Designing a minibinder against a glyoxalase-like protein

How can a small helical protein cover exposed greasy side chains when acidic and basic groups lie among them? Burying the first sheds water favorably, while burying the second is costly unless they find partners. That is the problem at this site on a glyoxalase-like domain-containing protein from Actinomycetota. All structures and outcomes here are a model's predictions, and none comes from an experiment.

Target: MGFQVTIDVADPHAQARFWAAALGYDIEDHSNAIREILDQGFVSEDDVVDIDGRLHWRVAAAIRHPDDTDRNPLDDPAPRRLLFWQVSEAKRSKNRIHLDLNVGPDRLDDEVARLTALGATELYRVDEPHSNHVTLADPEGNEFCIQ

Starting binder, 94 residues: SHYDQLVKFFDKNPEIKQMVLDVLAEYGLDEDDFKNIMRKFVEESDGNFADLMDLVIKFLFFAFDYLLKLSGGKGEEKLREEFRDIFLYLAKIN

The predicted pose of the binder on its target:
């Protein structure tokens, strides 16, 4: 049994760009497949967007670890993948799930600077004998930690 | 084989498999018919697919045309909406 992480978002492509840069992941590109589905009349122009000359689904984007692109998808039970799915509901409270990014204590300040330059917001820090981490929010306010 | 790849894909993705089976059931067709449609698609294809997803979407195009021919063209608008839902779900899982 494997699983995938899906994050409900307002803007899947902006979220995919942020998280791909944050994690060093690749944005999935399905332009040829989307073109064929569109050309056969199963979906409409309202279902797709053009980003830098490539077709993407309007309501979804995904990112994958670059080492996973060489694997047969039928044989990958636990893909390192984030799916961003558009929802109309705004975030109203603290998330009950968050990611912990392992950057190492020597990299903490440099990574905070890098992530805030990408569009994250620093929320608070904990520097204790048993916990040294920074909590940030992504551009849509989703909380995550680096440690 | 391409037939084995299709069977494996739908077995690993049971919700999209069930969406297709639900559409087939409207035509009185069952899982044996689903497998036969997959075999017919592979037999009639030129066998040139760019990747697994190309294989799957071309199979779905074939299945749509197969069902539309079976109905004599009747109900095309509803069938297109059902297949639209299948393609959008495919986007979610892939």
């Amino acid at each position: 049994m494997g699983f995938q992480v899906t994050i409900d978002v307002a803007d899947p492509h902006a979220q995919a760009r942020f998280w791909a840069a944050a994690l060093g992941y690749d944005i999935e590109d399905h332009s040829n497949a989307i073109r064929e589905i569109l050309d056969q009349g199963f979906v409409s122009e309202d279902d797709v967007v053009d980003i830098d000359g490539r077709l993407h689904w309007r309501v979804a984007a995904a990112i994958r670890h670059p080492d996973d692109t060489d694997r047969n998808p039928l044989d990958d039970p636990a893909p390192r993948r984030l799916l961003f799915w558009q929802v109309s509901e705004a975030k109203r409270s603290k998330n009950r799930i968050h990611l912990d990014l392992n950057v190492g204590p020597d990299r903490l300040d440099d990574e905070v600077a890098r992530l805030t330059a990408l569009g994250a917001t620093e929320l608070y820090r904990v520097d204790e004998p048993h916990s040294n981490h920074v909590t940030l929010a992504d551009p849509e306010g989703n909380e995550f930690c680096i440690q | 084989s391409h037939y084995d790849q299709l069977v494996k894909f739908f077995d690993k993705n049971p919700e999209i498999k069930q969406m297709v089976l639900d559409v087939l059931a409207e035509y009185g067709l069952d899982e044996d018919d689903f497998k036969n449609i997959m075999r017919k698609f592979v037999e009639e294809s030129d066998g040139n697919f760019a990747d697994l997803m190309d294989l799957v979407i071309k199979f779905l195009f074939f299945a749509f045309d197969y069902l539309l021919k079976l109905s004599g063209g009747k109900g095309e608008e509803k069938l297109r909406e059902e297949f639209r839902d299948i393609f959008l779900y495919l986007a979610k899982i892939n």

Each mutant is built on, and compared with, the best binder so far, called the template.

1. What comes of arginine in place of Lys58, leucine in place of Phe83 and valine in place of Lys92? Computed binding goes down. Arg58, in the binder's fourth helix, preserves the salt bridge to target Glu36. In the fifth, Leu83 still meets target Phe42, and Val92 adds contacts around target Trp85. Binder Ile57 leaves target Ala33 and Glu36, but no single cause stands out.

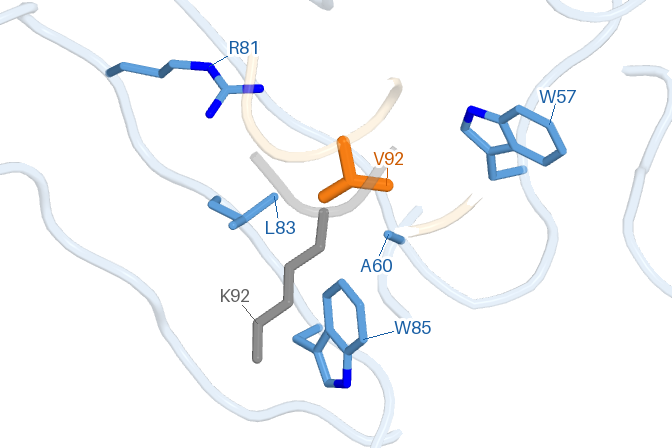
Valine in place of Lys92 near target Leu83 and Trp85, with the old side chain gray, the new one orange and the target blue. These views use one predicted model apiece and draw its polar contacts as dashes; the text follows the consensus of the predictions, so the two can differ.

2. How does the binder fare with glutamine in place of both Lys58 and Arg84, and methionine in place of Ala91? It is far less likely to bind, by the model. Met91 stays against target Trp57, but the neutral glutamines give up salt bridges to target Glu36 and Asp47. Losing those charge pairs is a plausible cause.

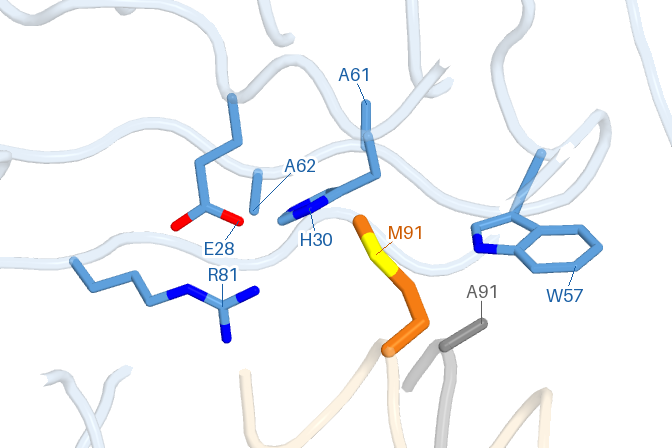
Methionine in place of Ala91, near target Trp57 and Arg81.

3. What about serine in place of Arg80 and valine in place of Phe83? The predicted loss is large. Serine no longer reaches the backbone of target Gln40 and Gly41, where arginine made hydrogen bonds. Valine still touches target Phe42, but shrinking both fifth-helix residues probably leaves that ring less covered.

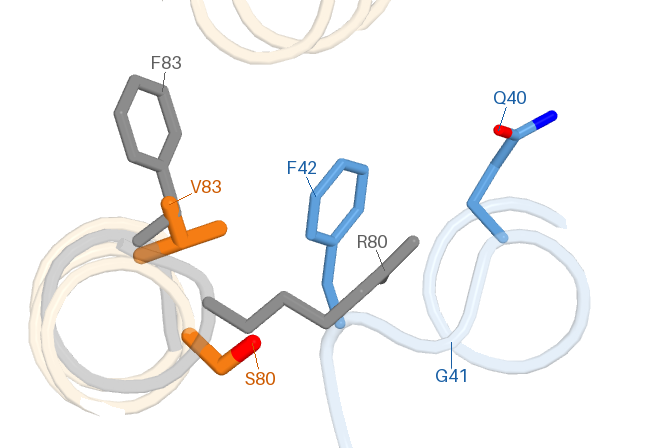
Serine in place of Arg80 and valine in place of Phe83, by target Gln40, Gly41 and Phe42.

4. What follows from tyrosine in place of Phe64 and isoleucine in place of Phe87? The pair is predicted to diminish binding. Both keep their partners: target Phe42 for Tyr64, and target Ile37 and Phe42 for Ile87. An added hydroxyl or a lost ring may suit this greasy patch less well, and binder Ile57 again loses contacts.

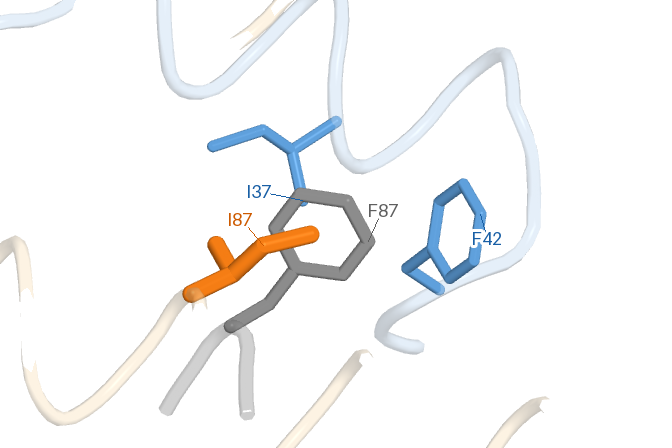
Isoleucine in place of Phe87, beside target Ile37 and Phe42.

5. And glutamine in place of Leu52, with valine in place of Phe87? Computed binding falls steeply. In the fourth helix, Gln52 trades a nonpolar contact with target Leu74 for a hydrogen bond to target Asn72. Little Val87 meets target Trp57 but loses Phe42. Uncovering two hydrophobic target residues likely outweighs the additions.

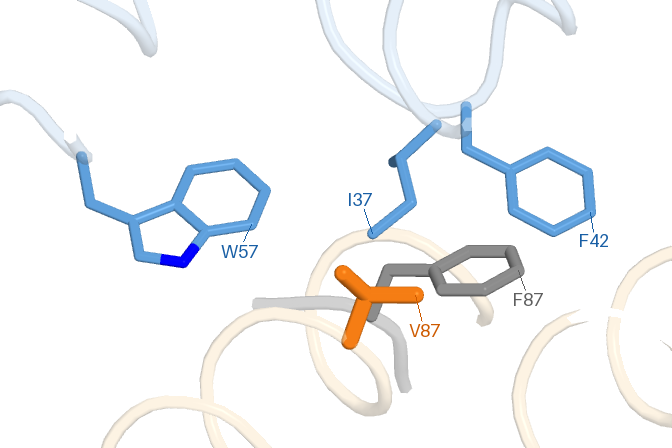
Valine in place of Phe87, with target Ile37, Phe42 and Trp57.

6. What happens with lysine in place of both Glu26 and Arg84, and isoleucine in place of Leu88? This is a predicted gain, and the mutant becomes the template. Lys84 keeps the salt bridge to target Asp47 while moving from target Phe42 to Val43, and Ile88 stays on target Trp57. Binder Arg80 now leans on Phe42, and binder Lys92 gains a backbone hydrogen bond to target Gln4. Lys26, in the second helix, makes no lasting contact. The credit cannot be divided.

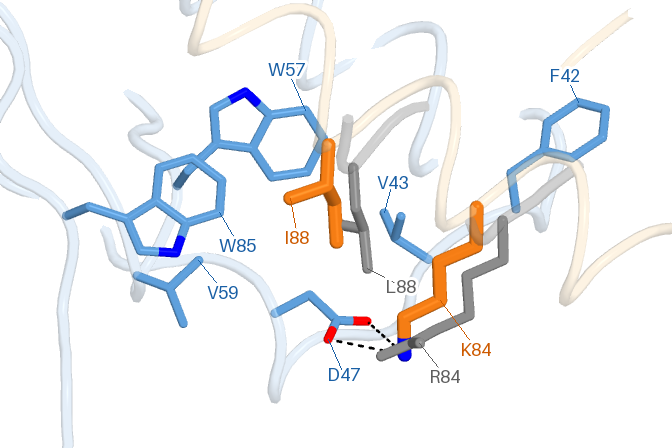
Isoleucine in place of Leu88 and lysine in place of Arg84, near target Val43, Asp47 and Trp57.

7. What is the effect of serine in place of Ile57, tyrosine in place of Arg80 and glutamine in place of Asn94? Together they are predicted to destabilize the complex greatly. Ser57 largely withdraws the fourth helix's contact with target Ala33 and Ile37. Tyr80 lies against target Gly41 and Phe42 without arginine's hydrogen bonds. Terminal Gln94 makes a backbone hydrogen bond to target Arg81, but binder Ala91 and Lys92 lose theirs.

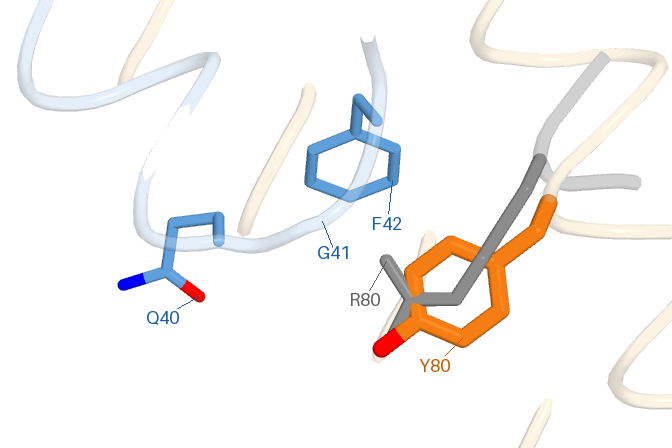
Tyrosine in place of Arg80, next to target Gln40, Gly41 and Phe42.

8. What does lysine in place of Arg80 do alone? Computed binding is about level, and the template stays. Lysine loses the hydrogen bonds to target Gln40 and Gly41 yet still rests on Phe42. Those bonds therefore seem dispensable, at least when the side chain remains long and positive.

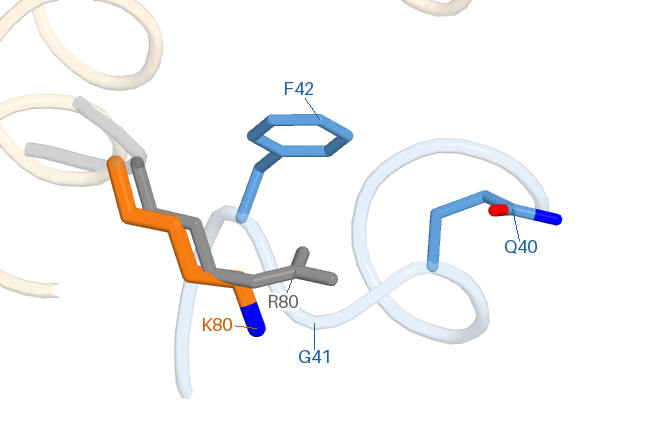
Lysine in place of Arg80, by target Gln40, Gly41 and Phe42.

9. How about glutamate in place of Lys8 and proline in place of Lys92? By the model, this mutant is much less likely to bind. In the first helix, a salt bridge to target Asp75 becomes a meeting of like charges, and binder Lys12 and Leu52 lose interactions with target Leu74. Proline, which fits helices poorly, loses target Gln4 and Leu83. Either change could be responsible.

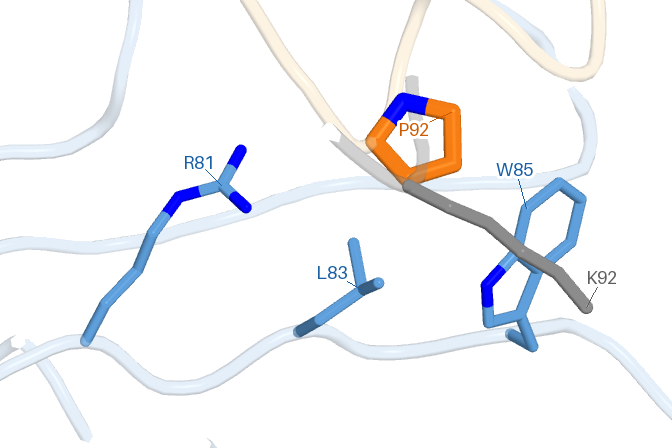
Proline in place of Lys92, near target Arg81, Leu83 and Trp85.

10. Does valine in place of Ile93 matter? It is predicted to boost binding, and it is carried forward. Both residues, in the binder's tail, only graze target Arg81, while binder Ile57 shifts from target Ile37 to Glu36. These contacts offer no clear explanation.

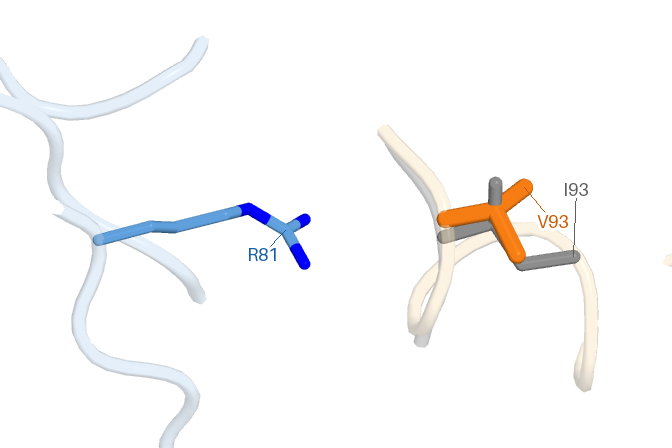
Valine in place of Ile93, beside target Arg81.

11. What results from glutamine in place of Lys12, asparagine in place of Ile88 and tyrosine in place of Lys92? Computed binding drops sharply. Gln12 retains the first helix's hold on target Leu74, so suspicion falls on the others. Polar Asn88 scarcely reaches target Trp57, and Tyr92 keeps target Trp85 but loses Leu83 and the backbone bonds to Gln4 and Arg81.

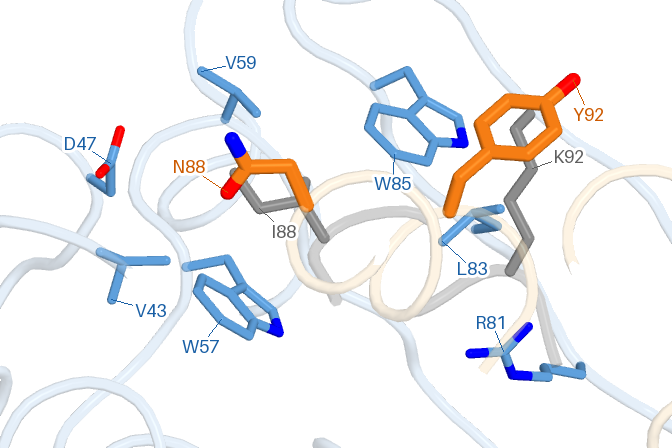
Tyrosine in place of Lys92 and asparagine in place of Ile88, near target Trp57 and Trp85.

12. And methionine in place of Lys92, by itself? A large predicted loss follows. Methionine lies against target Leu83 and Trp85 as lysine did, but the backbone hydrogen bond to target Gln4 disappears. Hydrophobic contact here is evidently not enough, and how the helix end is seated may matter more.

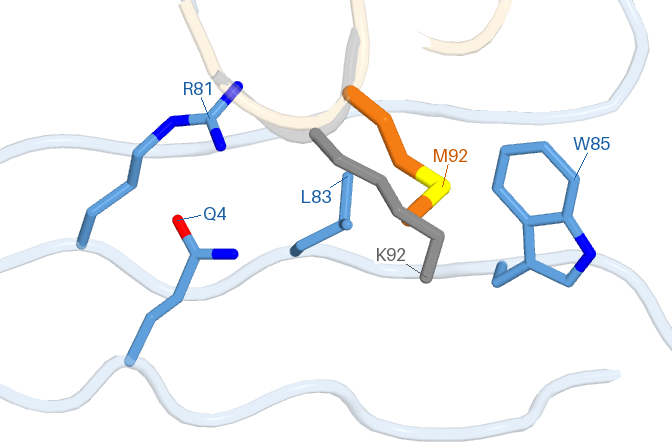
Methionine in place of Lys92, among target Gln4, Arg81, Leu83 and Trp85.

13. What do aspartate in place of Asn36, isoleucine in place of Leu52 and glutamine in place of Asn94 bring? Predicted binding hardly moves, and none is kept. Asp36, in the binder's third helix, has no stable target partner. Ile52 preserves contact with target Pro73 and Leu74, as Gln94 does with target His30 and Arg64, consistent with like-for-like swaps.

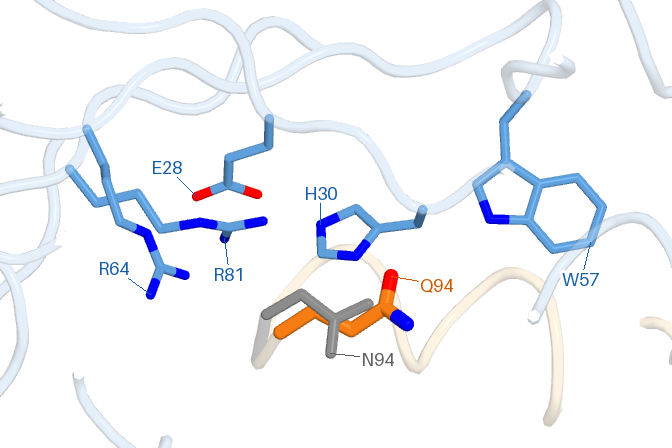
Glutamine in place of Asn94, near target His30 and Arg64.

14. Where do glycine in place of Phe61 and serine in place of Asn94 lead? They are predicted to diminish binding severely. From the fourth helix, Phe61 spanned target Glu36, Ile37, Gln40 and Phe42. Glycine vacates that space, and binder Lys58 loses its salt bridge. Ser94 gives up target His30, but the missing ring is the likelier cause.

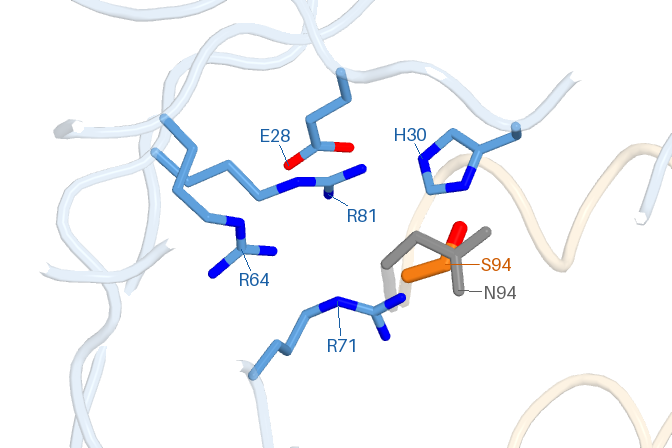
Serine in place of Asn94, near target His30 and Arg64.

15. What of isoleucine in place of Leu52 with asparagine in place of Tyr89? The mutant is more likely to bind, by the model, and becomes the template. Ile52 sits against target Asn72 and Leu74, and Asn89 meets target Trp85, where tyrosine had no regular partner. Binder Lys12 and Met53 gain contacts with target Asp75 and Pro73, respectively, though binder Lys8 loses its salt bridge. Ile52 also appeared in the neutral thirteenth mutant, which hints at a role for Asn89 without isolating it.

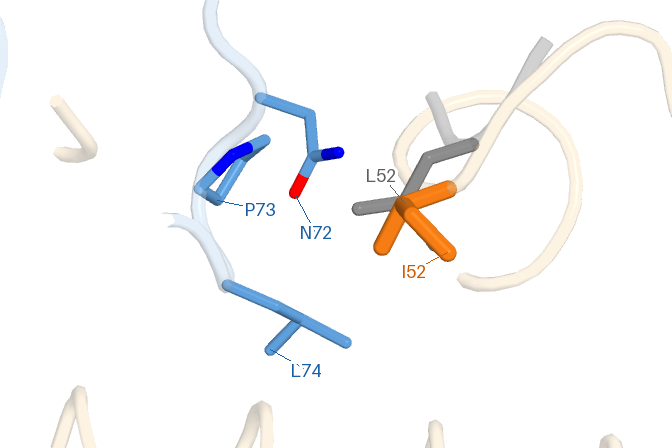
Isoleucine in place of Leu52, by target Asn72, Pro73 and Leu74.

16. How does tyrosine in place of Lys84 fare? It is predicted to destabilize the complex. Tyrosine still contacts target Val43 and Asp47, but offers the aspartate a neutral hydrogen bond instead of a salt bridge. As with the earlier glutamine, this suggests a preference for positive charge here.

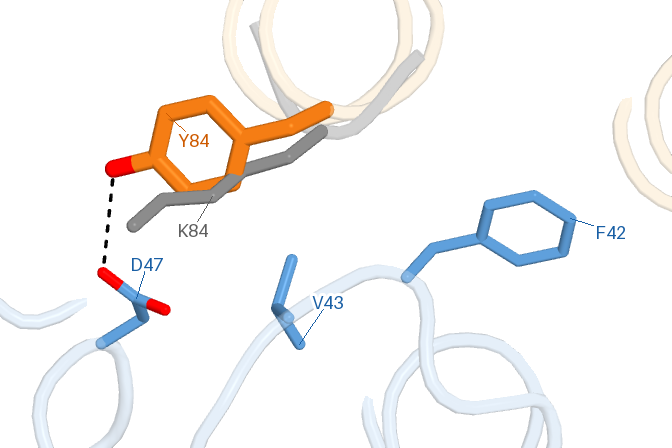
Tyrosine in place of Lys84, with target Phe42, Val43 and Asp47.

17. What happens with alanine in place of Lys92? Computed binding is essentially unchanged, so lysine stays. Alanine gives up target Leu83 and Trp85 but keeps the backbone hydrogen bond to target Gln4, which proline, tyrosine and methionine all lost on earlier templates. That bond may count for more than the side chain's charge or bulk.

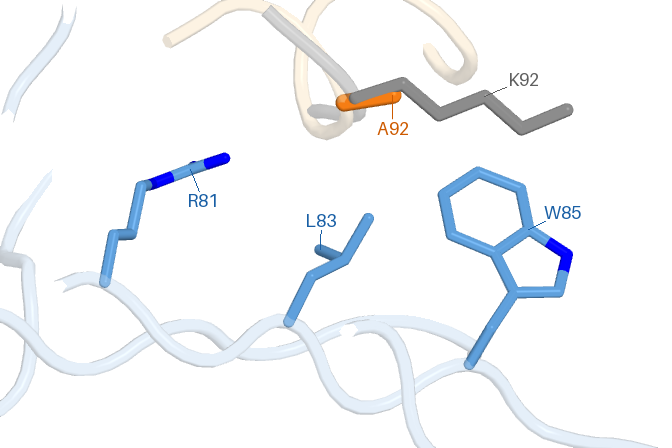
Alanine in place of Lys92, near target Arg81, Leu83 and Trp85.

The best design is the fifteenth mutant, carrying Lys26, Ile52, Lys84, Ile88, Asn89 and Val93. The model is confident of its interface and finds it far more likely to bind than the starting binder.

Final binder: SHYDQLVKFFDKNPEIKQMVLDVLAKYGLDEDDFKNIMRKFVEESDGNFADIMDLVIKFLFFAFDYLLKLSGGKGEEKLREEFKDIFINLAKVN

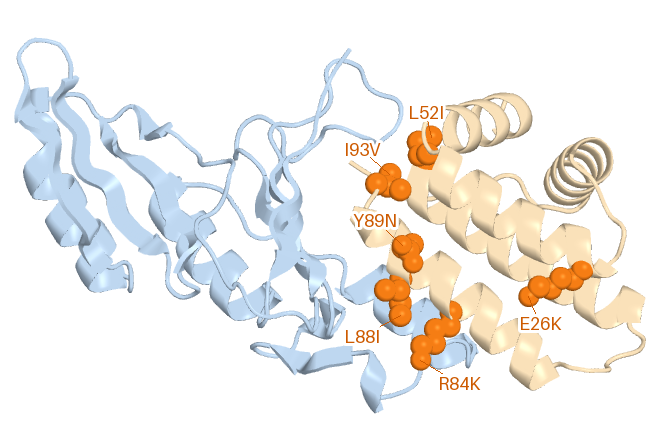
The whole final complex, with the target pale blue, the binder pale orange and the side chains that differ from the start as orange spheres.

What does this target want? The predictions favor binder phenylalanines at 61, 64, 83 and 87 around target Phe42 and Ile37, and aliphatic side chains at binder positions 52, 57 and 88 against target Leu74, Ile37 and Trp57. Much of that evidence comes from combined changes. They favor positive charge at binder position 84 for target Asp47, and probably at 58 for Glu36, with either arginine or lysine at 80. Near the tail, they favor lysine or alanine at 92 with its backbone bonded to target Gln4, valine at 93 and perhaps asparagine at 89. They weigh against small or polar replacements in the hydrophobic patches, an acid facing target Asp75, and methionine at binder position 92.